Client: The target is a YcfA family protein from Paenibacillus: MPSSGITTGELIRKLLDAECQHIGSKGSHRYFEHAVLPGEKIPVPHAAQLSAKGKDASYIVEKNVKKFLKKIEKAKKLV

The starting nanobody, numbered sequentially along its chain, is: QVQLVESGGGLVQPGGSLRLSCAASGSIVSIYTVGWYRQAPGEQRESVASMLRSGFILYADSVKGRFTISRDNAKNTVALQMNSLKPEDTAVYYCHAIRQTFDSRTNYWGQGTQVTVSS

Modelled complex:
Amino acid sequence: MPSSGITTGELIRKLLDAECQHIGSKGSHRYFEHAVLPGEKIPVPHAAQLSAKGKDASYIVEKNVKKFLKKIEKAKKLV
Amino acid sequence: QVQLVESGGGLVQPGGSLRLSCAASGSIVSIYTVGWYRQAPGEQRESVASMLRSGFILYADSVKGRFTISRDNAKNTVALQMNSLKPEDTAVYYCHAIRQTFDSRTNYWGQGTQVTVSS
């Protein structure tokens, strides 16, 4: 479902709750990784960038975070 | 702000065992991940074992079934039991911890302890 108004802070909290680690920033994005997915990174735009891109951009970023979280859970089962 | 001190390294014959210990002190409340890395001469430092805050454990493929990471919260220590040691395990072993806040991450490293597996 689209998540109109989701903030960067909420997306980051979802990643941190799943034990992802903040590895740095590049440009207008923060990058996160998880130990179970070596070499894979997920960018999270700044809140201002999400606002500037409107509802569809917020939905796309949230969708990517959910997909990354699902990938983490699948990888944990294979360990 | 977080100090990590390793112990338990040494010289052992192939097939032998060693137990490494890491004592943590300082501001440990926000520690997210603890673990062990190793570095052989001329090589990059590589992850050996890590334990997430939840207790989820990851091992390098090369040590699975031989090494066991454990944590003692009462003593603020992390241990690595190393069994069936091979010459390829020879390296300096480092205790590692990650403190993480909302948008920052800090890595902490011990001084390292030498493990040498040689006949």

Consultant: All structures and binding changes here are computed predictions, not laboratory measurements.

Client: Is the design with asparagine in place of the binder's Asp103 stronger than the start?

Consultant: No, it is predicted to be equivalent. Aspartate's backbone hydrogen bond to target His22 gives way to glancing contact with His22 and Arg30, so that bond seems dispensable. The start remains the running best.

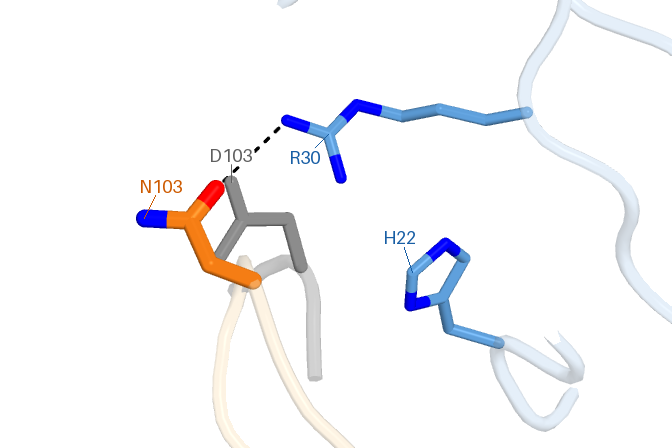
Asparagine (orange) in place of Asp103 (gray), with target His22 and Arg30 (blue). Each close-up shows one of several predicted models, with close polar atoms joined by dashes; the text goes by what most predictions agree on, which may be fewer bonds.

Client: Do asparagine, tyrosine, histidine and leucine in place of Ser54, Phe56, Gln100 and Arg105, respectively, reduce binding?

Consultant: Yes, predicted binding falls sharply. The original residues supply hydrogen bonds to target Glu19, Cys20 and His22, hydrophobic packing, and a salt bridge to Glu33. No reliable pose emerges to show which mutation matters.

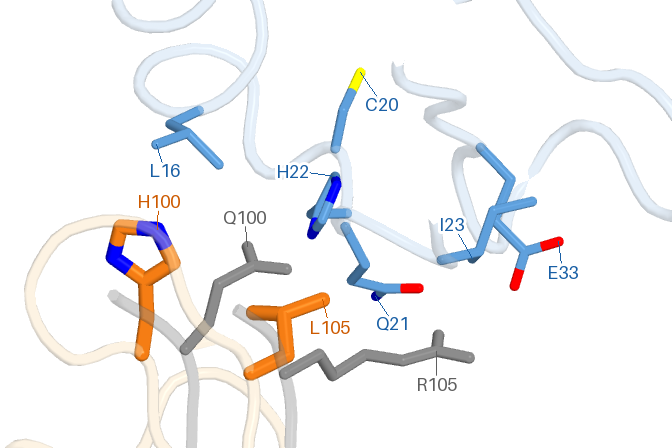
Leucine and histidine in place of Arg105 and Gln100, overlaid on the earlier pose near target Gln21, His22 and Glu33.

Client: Would glutamate, valine, asparagine and valine in place of Tyr32, Leu52, Leu58 and Arg105 compromise the hold?

Consultant: Yes, the modelled hold is far weaker. Losing Arg105's charge or Leu58's hydrophobic fit against target Ala35, Val36 and Val79 could contribute, but the new contacts are uncertain.

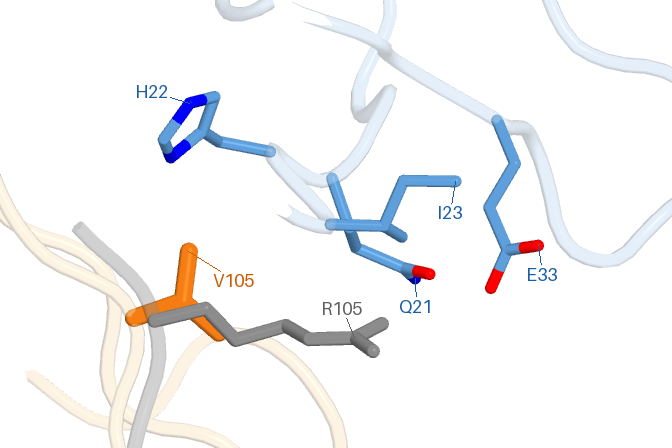
Valine in place of Arg105, overlaid on the earlier pose near target Gln21, Ile23 and Glu33.

Client: Is tyrosine in place of Ser54 likely to hurt the interaction?

Consultant: No, predicted binding stays about the same. Tyrosine keeps the backbone hydrogen bond to target Glu19 and trades serine's side-chain bond for packing, while binder Asp103 and Arg105 lose contacts with target His22. Serine stays.

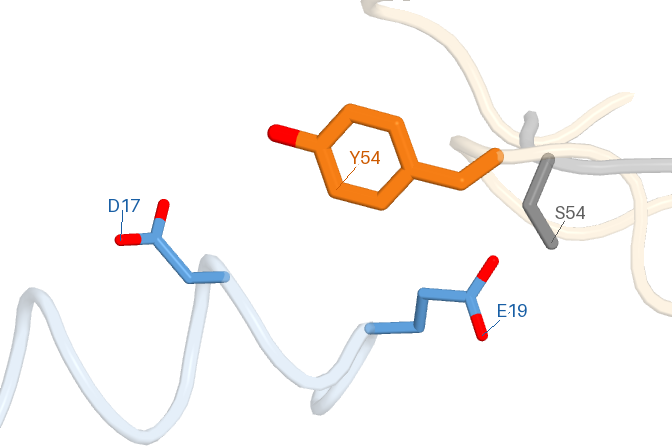
Tyrosine in place of Ser54, with target Asp17 and Glu19.

Client: If glycine in place of Ser104 were the only difference, would binding remain the same?

Consultant: No, it is predicted to increase. Serine only grazes target His22, whereas glycine forms a backbone hydrogen bond with it, perhaps because its flexibility lets the loop adjust. This becomes the running best.

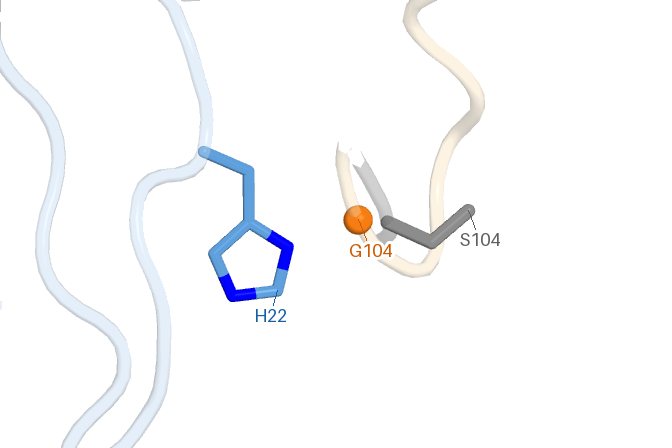
Glycine in place of Ser104, with target His22.

Client: Is the design with lysine in place of Arg105 stronger than the running best?

Consultant: No, computed binding is equivalent. Lysine keeps the hydrogen bond to target Gln21, the packing against Ile23 and the salt bridge with Glu33, adding a bond between its backbone and His22's. Either long, positive side chain seems suitable, and arginine stays.

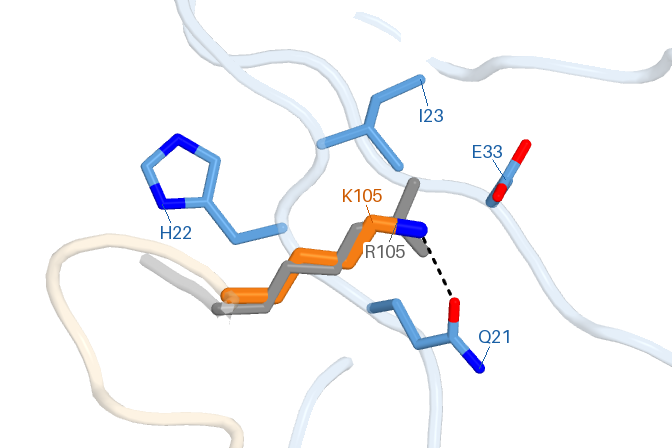
Lysine in place of Arg105, with target Gln21, His22, Ile23 and Glu33.

Client: Do leucine, asparagine, leucine and asparagine in place of Tyr32, Ser54, Phe56 and Ile57 reduce binding?

Consultant: Yes, the predicted loss is large. Beforehand, Ser54 bonds to target Glu19 and Phe56 rests against target Val36, Lys76 and Val79, while the other two make marginal contact. Afterwards the binder cannot be placed reliably, leaving the cause open.

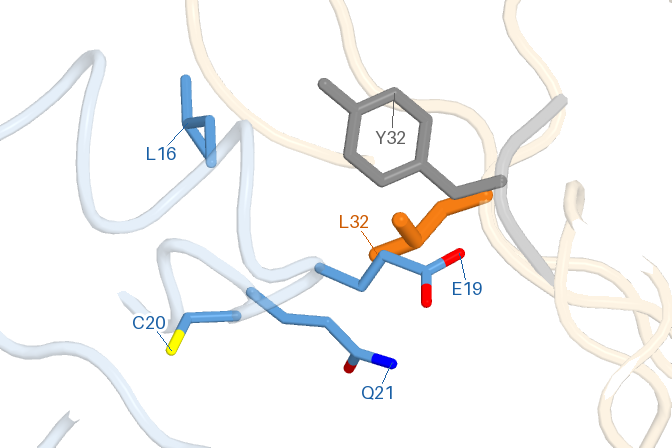
Leucine in place of Tyr32, overlaid on the earlier pose near target Leu16, Cys20 and Gln21.

Client: Would serine, isoleucine, asparagine and asparagine in place of Leu52, Phe56, Asp103 and Arg105 compromise the hold?

Consultant: Yes, it is expected to weaken greatly. Smaller side chains may give up packing against target Glu19 and Val36, and neutral asparagine cannot form Arg105's salt bridge, but no dependable pose confirms either explanation.

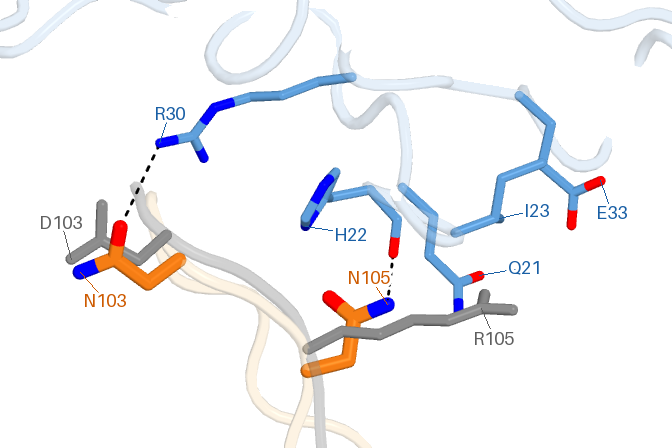
Asparagines in place of Arg105 and Asp103, with target His22, Arg30 and Glu33.

Client: Are lysine, tryptophan, methionine and asparagine in place of Arg53, Phe56, Phe102 and Asp103 likely to hurt?

Consultant: Yes, predicted binding suffers badly. Lys53 and Trp56 preserve the old contacts, but Met102 trades target Gly9 and His22 for Leu16 and Arg30. Asn103 loses its bond to target His22, and binder Leu58 leaves target Val36. No single mutation can take the blame.

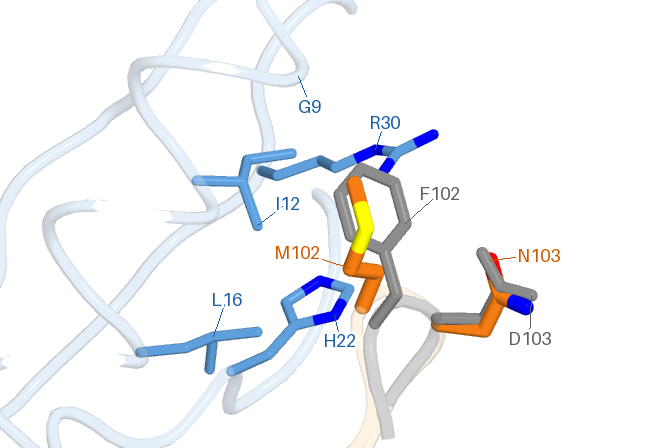
Methionine and asparagine in place of Phe102 and Asp103, with target Ile12, Leu16, His22 and Arg30.

Client: If asparagine in place of Ser54 were the only difference, would binding remain the same?

Consultant: No, it is predicted to drop steeply. The backbone bond to target Glu19 survives, while packing replaces the side-chain bond. Tyrosine makes that same trade harmlessly in the starting design, so these contacts do not explain the drop. This mutation may also contribute to the losses in both earlier combinations containing it.

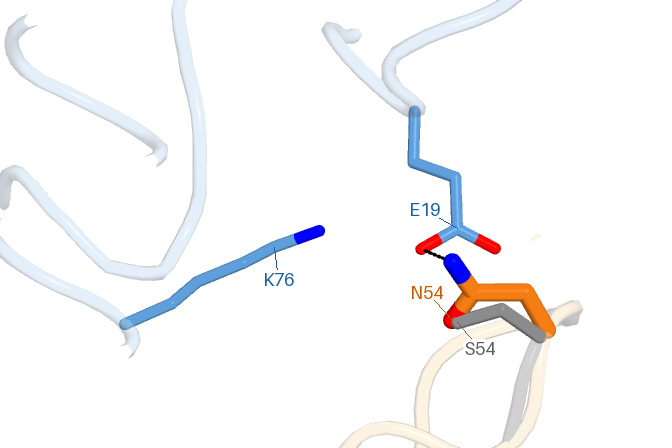
Asparagine in place of Ser54, with target Glu19 and Lys76.

Client: Is the design with isoleucine in place of Thr33 a stronger binder?

Consultant: Yes, it is modelled as stronger. In the running best, threonine only brushes target Gln21. Isoleucine nestles against it, plausibly offering more nonpolar surface to glutamine's carbon chain. Binder Asp103 also gains a salt bridge with target Arg30. Ile33 is carried forward alongside Gly104.

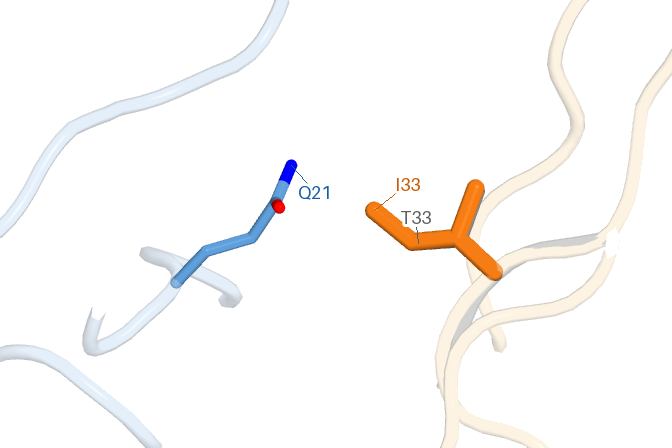
Isoleucine in place of Thr33, with target Gln21.

Client: Does tryptophan in place of Phe102 reduce binding?

Consultant: Yes, predicted binding declines. Phenylalanine lies against target Gly9 and Ile12, whereas tryptophan moves to Arg30 and Leu50, and the binder's Asp103 salt bridge disappears. The larger ring may not fit the original spot.

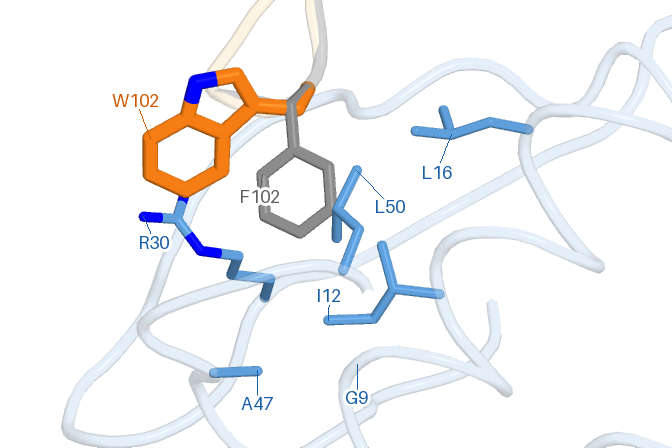
Tryptophan in place of Phe102, with target Gly9, Ile12, Arg30 and Leu50.

Client: Would alanine in place of Leu52 compromise the hold?

Consultant: Yes, the computed hold loosens. Alanine still meets target Glu19, but binder Leu58 loses target Val36, and binder Asp103 loses its bond to target His22. Leucine's bulk may help seat the wider interface.

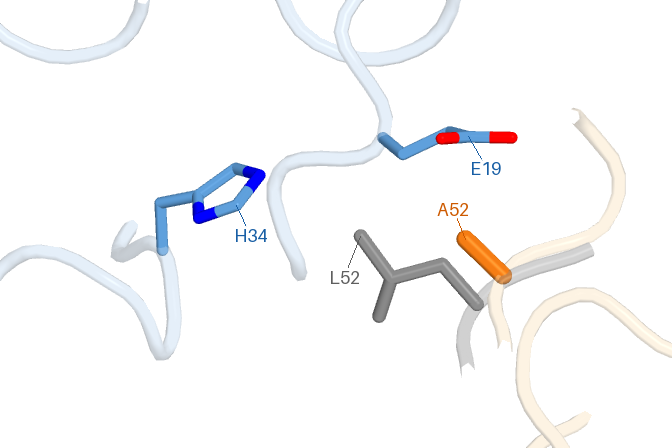
Alanine in place of Leu52, with target Glu19 and His34.

Client: Are leucine, methionine, valine and valine in place of Tyr32, Val34, Ile98 and Thr106 likely to hurt?

Consultant: No, they are predicted to help. Leu32 keeps tyrosine's packing against target Gln21 but gives up Leu16, Glu19 and Cys20. Binder position 98 still skims Gln21, and positions 34 and 106 still lack lasting contact. Binder Arg105 gains packing with target Gln21 and a backbone bond with His22, while binder Gln100 and Phe102 shed some packing. The benefit belongs to the set, and all four mutations enter the running best.

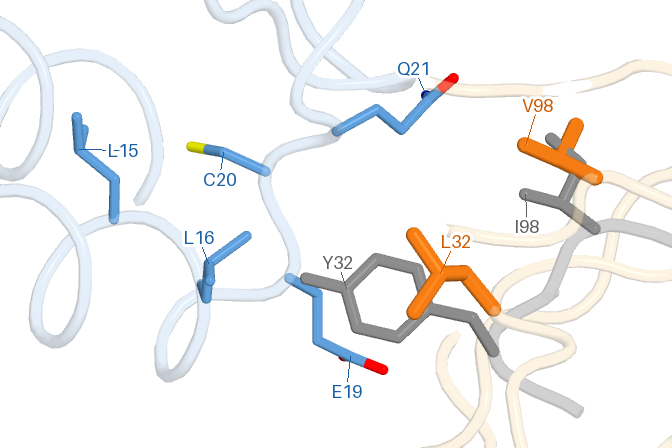
Leucine and valine in place of Tyr32 and Ile98, with target Leu16, Glu19, Cys20 and Gln21.

Client: If valine, tryptophan, isoleucine and glutamate in place of Ile33, Leu52, Leu58 and Gly104 were the only differences, would binding remain the same?

Consultant: No, a large decrease is predicted. Val33 loses target Gln21, Ile58 keeps target Ala35 but loses Val36 and Val79, and Glu104 lacks glycine's light contacts. Binder Arg105 also loses its backbone bond. These losses apparently outweigh the new packing, including Trp52's against target Ala35.

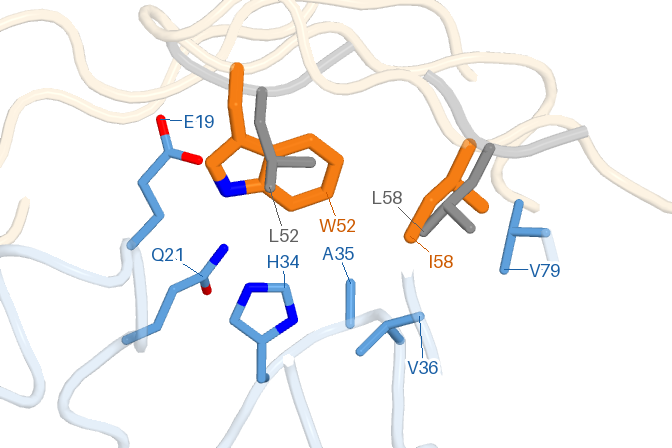
Isoleucine and tryptophan in place of Leu58 and Leu52, with target Glu19, Ala35, Val36 and Val79.

Client: Is the design with leucine in place of Arg105 stronger than the running best?

Consultant: No, it is predicted to be weaker. Leucine lies along target Gln21, His22 and Ile23 but forfeits the hydrogen bonds and the Glu33 salt bridge. Since lysine is tolerated, positive charge and polar reach probably matter here.

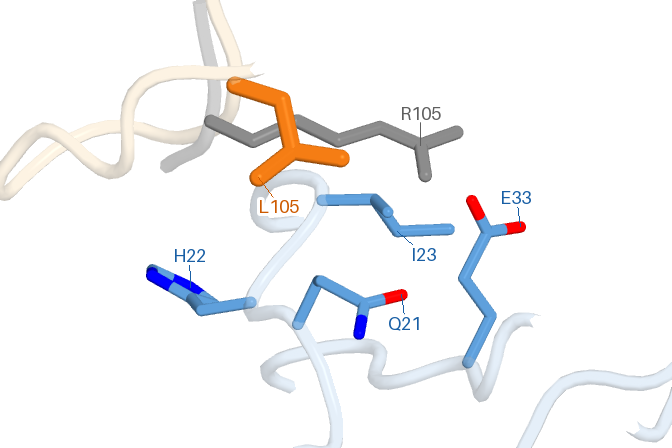
Leucine in place of Arg105, with target Gln21, His22, Ile23 and Glu33.

Client: Which design is best overall?

Consultant: The one carrying Leu32, Ile33, Met34, Val98, Gly104 and Val106. Its predicted binding is far better than the start's, with moderate confidence in the modelled interface. Its sequence is: QVQLVESGGGLVQPGGSLRLSCAASGSIVSILIMGWYRQAPGEQRESVASMLRSGFILYADSVKGRFTISRDNAKNTVALQMNSLKPEDTAVYYCHAVRQTFDGRVNYWGQGTQVTVSS

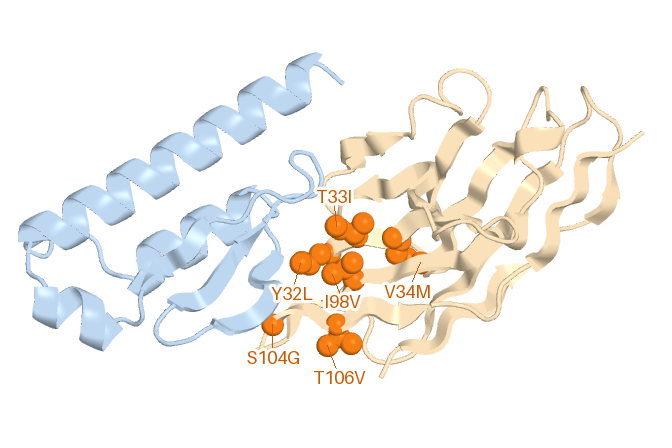
The final complex, with the target pale blue, the binder pale orange and the mutated side chains as orange spheres.

Client: What does this target want from a binder?

Consultant: The predictions favor hydrogen bonds along the target's Glu19 to His22 stretch, supported by hydrophobic packing. Binder Arg53 and Ser54 bond to Glu19, with Leu52 alongside, and binder Gln100 bonds to His22. A long, positive side chain at binder position 105 reaches target Glu33. Aliphatic Leu32 and Ile33 cover target Gln21, while the binder's aromatic Phe56 and aliphatic Leu58 cover the patch around target Val36 and Val79. Glycine suits binder position 104.

They disfavor asparagine at binder position 54 especially, along with alanine at 52, tryptophan at 102 and leucine at 105. Replacements for Phe56 and Leu58 appear only in combinations, so the case for keeping those two rests mainly on their modelled contacts.